The target is a DUF4326 domain-containing protein from Micromonospora, possibly just one domain of it, and the binder is an antibody Fv. The structures and outcomes described here all come from computation: they are plausible predictions that no experiment has checked.

Target sequence: MIRRRRITLLVVAAQGRVRVQGDLYHPVVPAGAVYVGRQGFGLRRSPWANPFSLREHDRAEALRLYRQWLVGQPALVERARRELAGKRLACWCRVEDPCHADVLTEIIG

Starting design: VH: EVQLQQSGAEVVRSGASVKLSCTASGFKFIPPLFHWVKQRPEKGLEWIGWIFTKGYYEYVPKFQGKATMTADTSSNTAYLQLSSLTSEDTAVYYCNAFQWEGPRFLSYWGQGTLVTVSA VL: DIVMTQSQKFMSTSVGDRVSITCKASQNSDGEWAWYQQKPGQSPKLMIYSAFVPITGVPDRFTGSGSGTDFTLTISNMQSEDLADYFCQQSGGEYYTFGAGTKLELK

Predicted structure:
């Protein structure tokens, strides 16, 4: 039971997202992944960073707002299709938690 | 049916201010992100910026200080206030929003609001 | 900002003609440009975005093409309802900018 759930979760996570490795002062973006998060130490803010903070919104609301914010900007969506399609998206979220990278993957298809 | 309904034409004196509105209805995703565009016959279309929910906006630098965008999510309405009006502000002002119908977008425009600045 | 130049302000055409409207950007916008149609007394309508992608409901006769800084809107079998102003727009720069427009007129 637990092995099947974790194997399924890992397969899904491996296809779409990866967590940034290391720590906040020594981040490591896995090879071939594209960082899609906010500005941090050694990490430039991504154009696709989620502007809706989890400090101000619960997760479901932040992701709903992110989706609407993203699709209100067709140029940003089409750029994402060119730059992100076929690549793993790196952010600080745990791979088990819903995040804006999931929204990006869904929209760019 | 999806619509963007704008407030009526304005004739205002130079130096005054005006506040325009754009109300969205029928959108699948609420609130939409509102774009504002200025059109003068000899200057074509100029993008002013966008506003989403309160606190989420962007202006083209030349319009900072001239334009102030606000939004009221309860009425699904965006506002564009223009200050210190001059003859250069005489134009039709449009609101514009998009709806995602994957994999393509639909684009909706308001009917435009003519602002005429008199001396 | 990226300046968009439409060198032809007017184009004379006839129903059934193949019409090509050109636009030049002052610098590369990473293929992020659009075409708008505007008829007298109406608001602009987005026709093509991301250079090649038609908006839902746009007739097949409208085609976007181009690369780098040179972009073209082609109408392969011009109809009377296609008489309008056509504007290019780029969205690859920091801010959106528009061309001054090309008006299609009957000969």
């Amino acid at each position: 039971m637990i092995r099947r759930r974790r194997i399924t979760l890992l397969v899904v996570a491996a296809q779409g997202r990866v967590r940034v490795q290391g720590d906040l002062y020594h981040p490591v973006v896995p090879a071939g992944a594209v960082y899609v998060g906010r500005q941090g130490f050694g990490l430039r803010r991504s154009p696709w960073a989620n502007p809706f903070s989890l400090r101000e919104h619960d997760r479901a609301e932040a992701l709903r707002l992110y989706r609407q914010w993203l699709v209100g900007q067709p140029a940003l969506v089409e750029r994402a299709r060119r730059e992100l399609a076929g690549k793993r998206l790196a952010c600080w979220c745990r791979v088990e938690d819903p995040c804006h990278a999931d929204v990006l993957t869904e929209i760019i298809g | 049916e999806v619509q963007l309904q704008q407030s009526g034409a304005e004739v205002v004196r130079s130096g005054a201010s005006v506040k325009l509105s754009c109300t969205a209805s029928g959108f699948k995703f609420i609130p939409p992100l509102f774009h504002w565009v200025k059109q003068r016959p000899e200057k074509g279309l100029e993008w002013i910026g966008w506003i989403f929910t309160k606190g989420y906006y962007e202006y083209v630098p030349k319009f900072q200080g001239k334009a102030t965008m606000t939004a009221d999510t309860s009425s699904n309405t965006a506002y564009l206030q223009l200050s210190s009006l001059t003859s250069e502000d005489t134009a039709v002002y449009y609101c514009n929003a998009f709806q995602w119908e994957g994999p393509r977008f639909l684009s909706y425009w308001g009917q435009g609001t003519l602002v005429t600045v008199s001396a | 900002d990226i300046v968009m130049t439409q060198s032809q302000k007017f184009m004379s055409t006839s129903v059934g003609d193949r019409v090509s409207i050109t636009c030049k950007a002052s610098q590369n916008s990473d293929g992020e440009w659009a075409w708008y149609q505007q008829k007298p007394g109406q608001s602009p309508k987005l026709m093509i975005y991301s250079a090649f992608v038609p908006i839902t409901g746009v007739p097949d006769r409208f085609t976007g093409s181009g690369s780098g800084t040179d972009f073209t809107l082609t109408i392969s079998n011009m109809q009377s309802e296609d008489l309008a102003d056509y504007f290019c727009q780029q969205s690859g720069g920091e801010y959106y900018t528009f061309g001054a427009g090309t008006k299609l007129e009957l000969k």

Heavy-chain residues carry the prefix H:, light-chain residues carry L:, and target residues have none. Numbering runs sequentially along each chain, without a standard antibody scheme.

The starting design sits across a largely helical stretch of the target, from Arg64 to Arg82. On one side, H:Tyr56 lies against the loop residues Pro51 and Phe52, while H:Phe52 and H:Trp50 meet Trp69. In the middle, H:Leu33 covers the turn at Gly72 and Gln73, H:His35 hydrogen-bonds to the Gly72 backbone, and CDR-H3 spreads over Val71, Pro74, Val77 and Ile107. The light chain faces Ala75, Glu78 and Arg82. Each variant is compared with its parent, the best design up to that point.

What happens with H:Leu33→Lys in CDR-H1 together with H:Phe98→Leu in CDR-H3?

Result: The variant ranks far lower and has no dependable pose. In the parent, H:Leu33 rests on Trp69, Gly72 and Gln73, and H:Phe98 on Pro74. One mutation brings a charge to this uncharged patch and the other removes an aromatic ring, but the pair alone cannot show which matters.

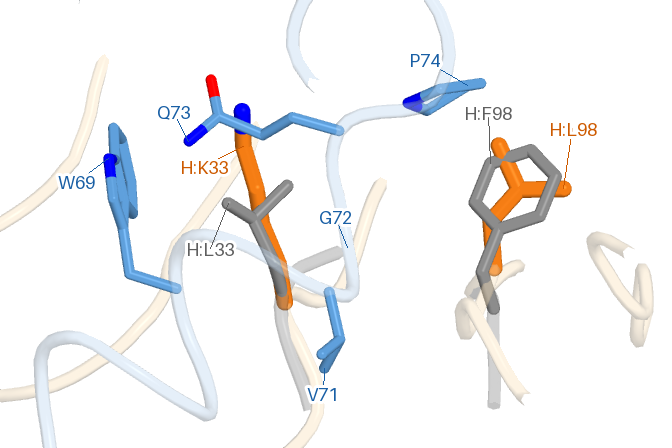
H:Leu33→Lys and H:Phe98→Leu near Trp69, Gly72 and Pro74, with old side chains in gray, new ones in orange and target residues in blue. Here and below, any dashes link polar atoms that lie close in one sampled model; the discussion ignores those that don't recur across predictions.

How does H:Phe98→Ser fare on its own?

Result: It ranks far lower, with no reliable placement on the target. An aromatic face is a good partner for a proline ring such as Pro74. Small, polar serine offers no comparable surface and probably leaves a gap.

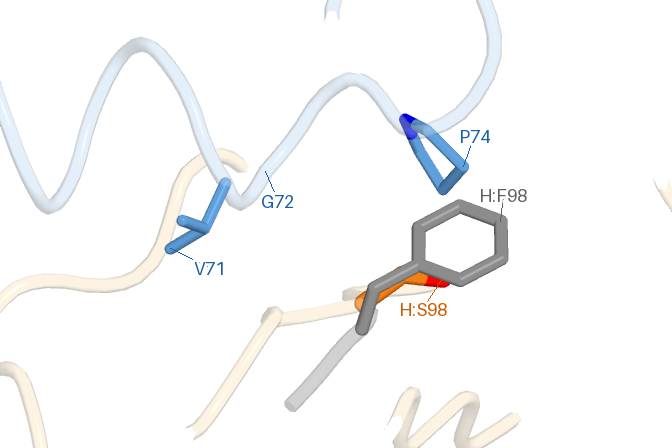
H:Phe98→Ser, laid onto the parent's pose, near Val71, Gly72 and Pro74.

What about H:Leu33→Ala?

Result: This ranks far below the parent too, and the pose becomes uncertain. Alanine is nonpolar, but its lone methyl group is unlikely to span Trp69, Gly72 and Gln73 as leucine does.

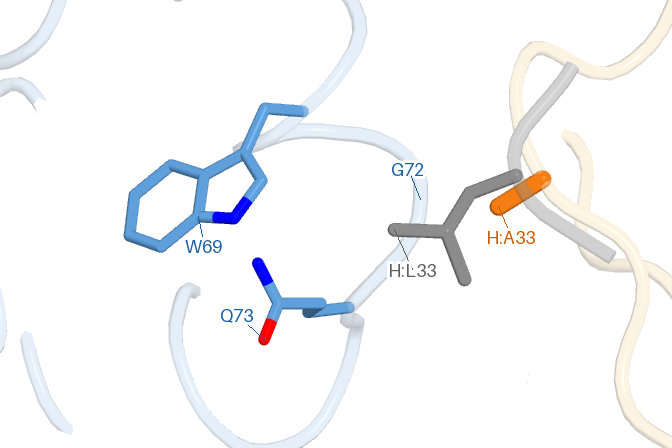
H:Leu33→Ala beside Trp69, Gly72 and Gln73.

What does H:Phe98→Leu do with H:Leu33 left in place?

Result: The variant ranks much lower, again without a trustworthy pose. This mutation alone is thus enough to sink a design, so the first variant says little about lysine. Since leucine is hydrophobic too, Pro74 seems to call for the flat shape of a ring.

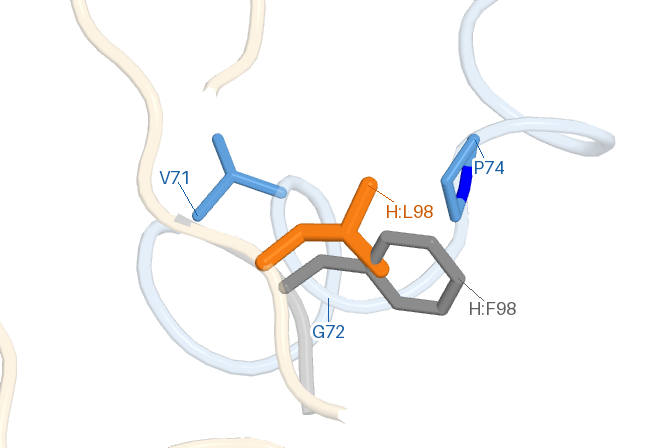
H:Phe98→Leu near Val71, Gly72 and Pro74.

In CDR-L3, what comes of L:Ser91→Val?

Result: It ranks far lower, and no convincing complex is predicted. The serine lies against Ala75. Valine might seem a natural partner for alanine, but its branched side chain may crowd the spot or disturb its own loop.

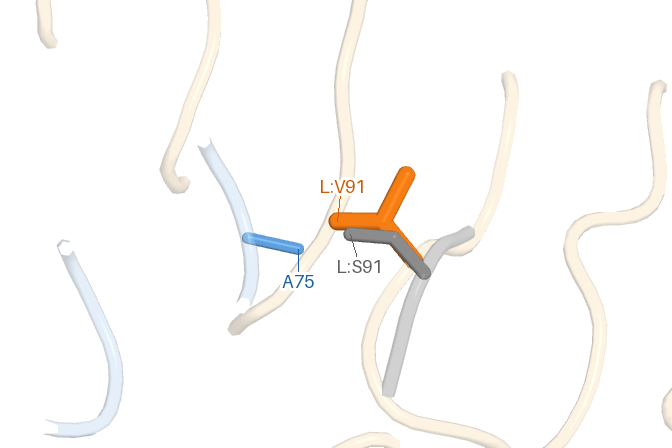
L:Ser91→Val, laid onto the parent's pose, beside Ala75.

How does the design respond to H:Pro103→Asn in CDR-H3?

Result: It ranks higher and becomes the parent. The proline's backbone hydrogen-bonds to Arg81, whereas the asparagine only grazes that residue, so the contacts do not explain the gain. Releasing proline's constraint on the backbone may let the loop settle differently.

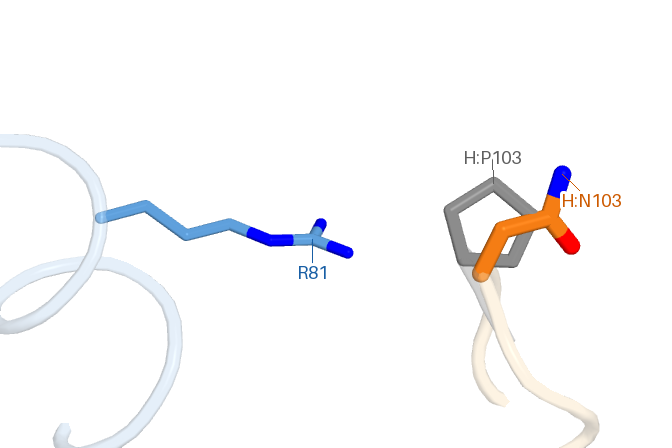
H:Pro103→Asn beside Arg81.

What is the effect of H:Tyr56→Asp in CDR-H2?

Result: The variant ranks far lower, with no settled pose. Tyrosine lays its ring against Pro51 and Phe52. Aspartate gives up that surface and puts a negative charge near a nonpolar patch, with the acidic Glu56 also in the vicinity; either could count against it.

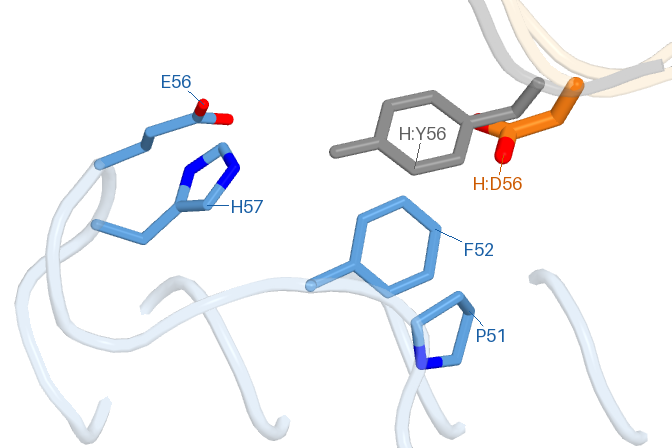
H:Tyr56→Asp near Pro51, Phe52, Glu56 and His57.

And H:Asn103→Asp?

Result: This ranks far below the parent and cannot be placed reliably. Asparagine's slight contact with Arg81 offers little explanation. The two side chains are nearly the same shape, which points to the charge or altered hydrogen bonding as the problem. A nearby arginine does not guarantee a salt bridge.

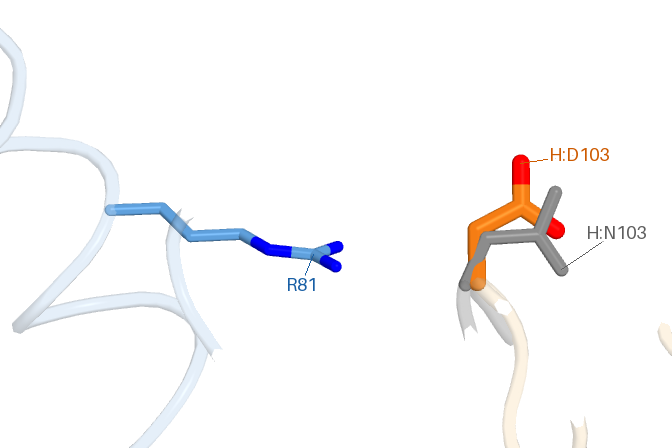
H:Asn103→Asp beside Arg81.

What follows from H:Phe29→Asp in CDR-H1?

Result: The variant ranks higher, and H:Asp29 is carried forward. Phenylalanine lies against Arg67 and Gln68, while aspartate keeps only the Gln68 contact. Elsewhere, H:Tyr56 gains a hydrogen bond to the Pro51 backbone, and the backbone of L:Asp30 loses one to Arg82. A small acid may suit this polar, arginine-rich edge better than a ring, although no salt bridge appears.

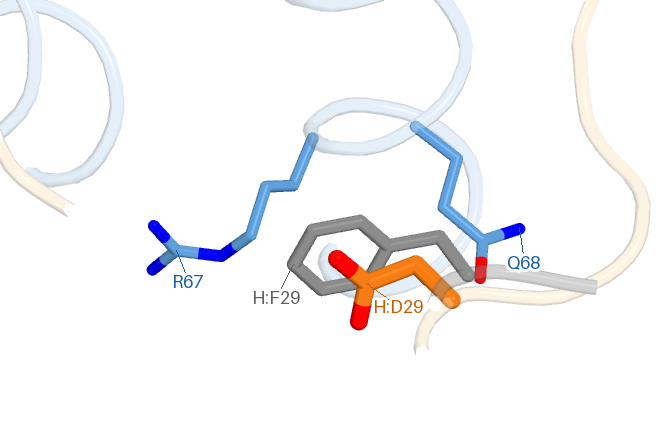
H:Phe29→Asp near Arg67 and Gln68.

How do H:Leu33→Thr and, in CDR-L1, L:Glu32→Leu fare together?

Result: They rank about level with the parent, which stays. Threonine touches only Gly72, letting go of Trp69 and Gln73. L:Leu32 lies along Glu78, Arg79 and Arg82, giving up a salt bridge to Arg82 but also removing a negative charge close to Glu78.

Around them, L:Tyr49 and L:Ser50 meet Glu78, L:Asp30 trades its packing on Arg82 for a backbone hydrogen bond, and H:Tyr56 loses its bond to Pro51. Gains and losses may cancel, so neither mutation can be called neutral by itself.

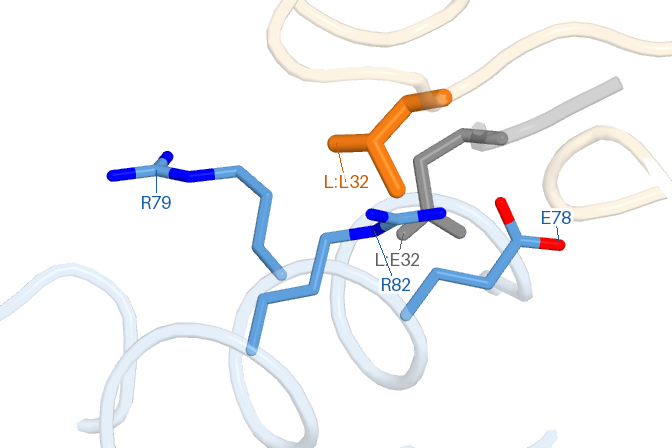
L:Glu32→Leu near Glu78, Arg79 and Arg82.

What happens when H:Phe52→Lys in CDR-H2 is paired with H:Phe98→Tyr?

Result: The pair ranks far lower and yields no dependable pose. H:Phe52 nestles among the target's Phe52, Leu65, Gln68 and Trp69, a mostly hydrophobic cluster where a charge would be costly to bury. Tyrosine keeps a ring available for Pro74, making lysine the likelier cause, though this variant does not separate them.

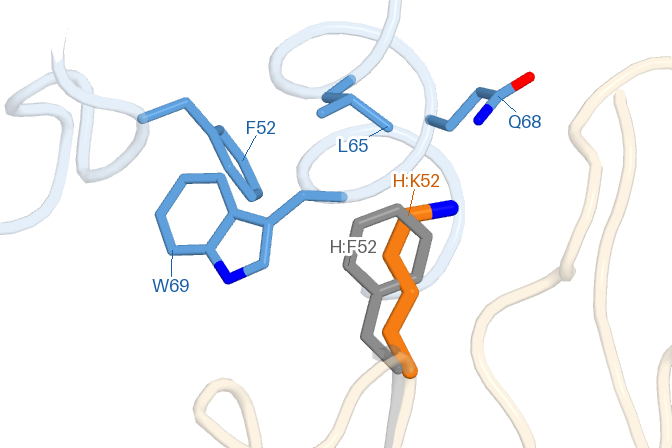
H:Phe52→Lys, laid onto the parent's pose, among the target's Phe52, Leu65, Gln68 and Trp69.

What about H:Trp100→Tyr in CDR-H3 with L:Val53→Arg in CDR-L2?

Result: This variant ranks higher, and both mutations pass into the new parent. Tyrosine keeps tryptophan's packing on Val71 and Ile107 and adds hydrogen bonds to Arg81 and the Ile107 backbone. Valine has no steady target contact, whereas L:Arg53 forms a salt bridge with Glu78, albeit close to the like-charged Arg81.

L:Ser50 also comes against Glu78, while L:Asp30 loses its packing on Arg82 and L:Ser91 on Ala75. Both new side chains find polar partners, so the credit goes to the pair.

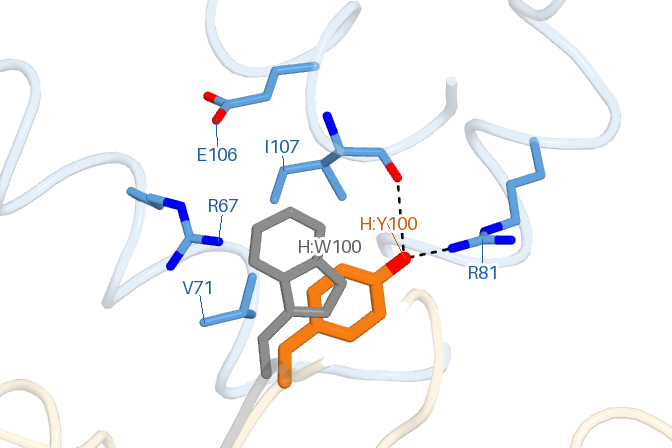
H:Trp100→Tyr near Arg67, Val71, Arg81, Glu106 and Ile107.

How does H:Leu33→Ile compare?

Result: It ranks far lower. Isoleucine still touches Trp69, Gly72 and Gln73, and a backbone hydrogen bond to Gln68 merely moves from H:Asp29 to H:Ile30, so the contacts do not account for the drop. The fit may depend on exact shape. Branching near the backbone cannot be the whole story, because threonine shares it and holds level in its paired variant.

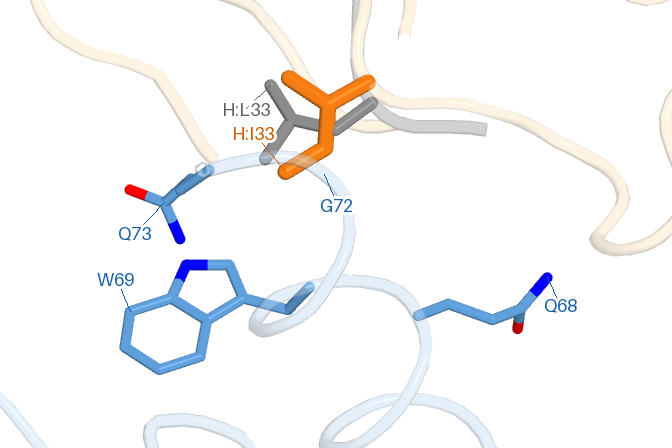
H:Leu33→Ile beside Gln68, Trp69, Gly72 and Gln73.

What does L:Phe52→Ser do in CDR-L2?

Result: The ranking is essentially unchanged, and the parent is kept. Neither side chain makes steady contact with the target, which probably explains the tolerance. Far away, H:Pro31 gains a backbone hydrogen bond to Gln68, without evident benefit.

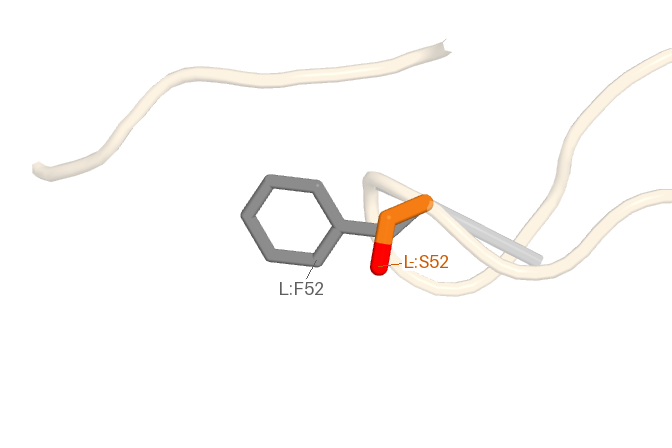
L:Phe52→Ser, with no target residue close enough to be drawn.

And H:Ile30→Thr in CDR-H1?

Result: It ranks about the same and is not adopted. Both residues hydrogen-bond to Arg64 through their backbone, a contact that can survive a change of side chain.

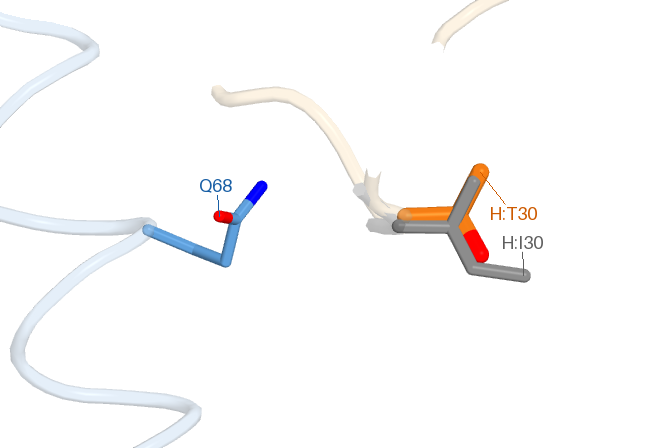
H:Ile30→Thr near Gln68.

What comes of combining H:Pro31→Asp in CDR-H1 with H:Phe98→Tyr?

Result: The variant ties roughly with the parent, which remains. Proline only brushes Arg64, Leu65 and Gln68, while aspartate forms a salt bridge with Arg64. L:Ser50 gains a hydrogen bond to Glu78, but those from H:Asp29 to Gln68, H:Ile30 to Arg64 and H:Tyr56 to Pro51 disappear, perhaps offsetting the gains.

H:Tyr98 rests on Pro74 as phenylalanine does. That supports the preference for a ring here and adds to the suspicion of H:Lys52 earlier, although the parent has since changed.

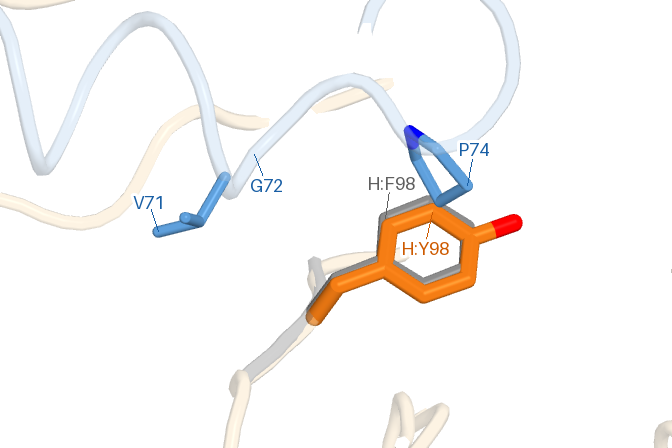
H:Phe98→Tyr near Val71, Gly72 and Pro74.

How do H:Asn103→Tyr and, in CDR-L1, L:Asp30→Tyr fare?

Result: Together they rank about even with the parent, so neither is kept. H:Asn103 only skims Arg81 and Ile107, whereas H:Tyr103 hydrogen-bonds to Arg81 through its backbone and lies against Ile107 and Gly109. L:Tyr30 replaces a glancing contact with Arg82 by a backbone hydrogen bond. These added contacts bring no advantage and do not explain the level outcome.

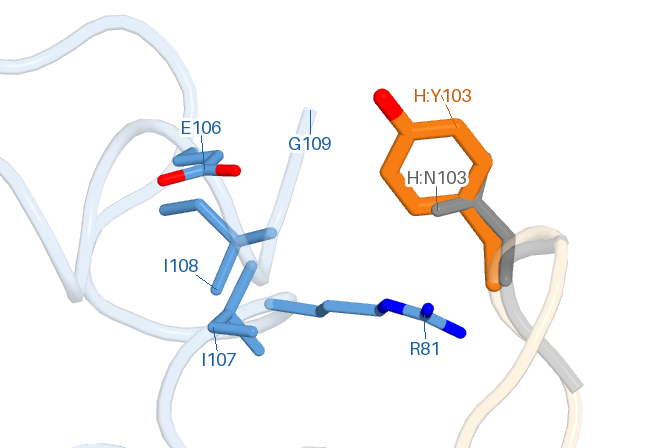
H:Asn103→Tyr near Arg81, Ile107 and Gly109.

The best design overall carries H:Phe29→Asp, H:Trp100→Tyr, H:Pro103→Asn and L:Val53→Arg. It ranks far higher than the starting design, and its interface is predicted with confidence.

Final design: VH: EVQLQQSGAEVVRSGASVKLSCTASGFKDIPPLFHWVKQRPEKGLEWIGWIFTKGYYEYVPKFQGKATMTADTSSNTAYLQLSSLTSEDTAVYYCNAFQYEGNRFLSYWGQGTLVTVSA VL: DIVMTQSQKFMSTSVGDRVSITCKASQNSDGEWAWYQQKPGQSPKLMIYSAFRPITGVPDRFTGSGSGTDFTLTISNMQSEDLADYFCQQSGGEYYTFGAGTKLELK

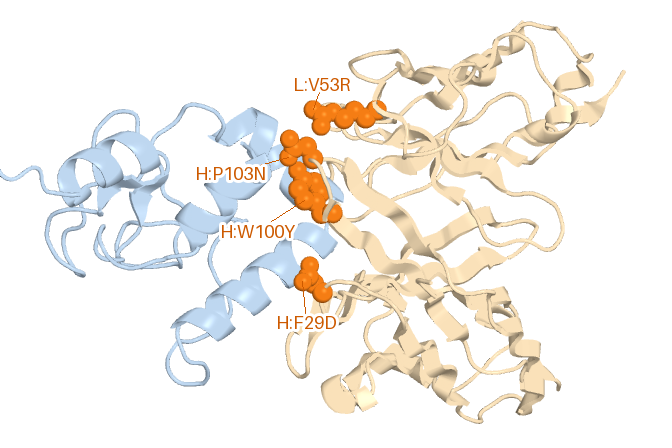
The whole final complex, with the target in pale blue, the binder in pale orange and the side chains that differ from the start as orange spheres.

For this target, the predictions favor a closely fitted, largely aromatic core. That means a ring at H:98 over Pro74, phenylalanine at H:52 against the target's Phe52, Leu65 and Trp69, and tyrosine at H:56 on Pro51 and Phe52. Leucine is the safest choice at H:33, with threonine tolerated only as part of a pair. H:His35 at Gly72, H:Trp50 at Trp69 and H:Phe105 over Val71, Pro74 and Val77 complete the modelled core, though none is varied here.

Around that core, the predictions favor polar residues: aspartate at H:29 beside Gln68, neutral asparagine at H:103, and the combination of H:Tyr100, reaching Arg81 and Ile107, with L:Arg53, pairing with Glu78. Positions H:30 and L:52 appear more forgiving. The choices to avoid are serine or leucine at H:98, alanine or isoleucine at H:33, aspartate at H:56 or H:103, valine at L:91 and, probably, lysine at H:52.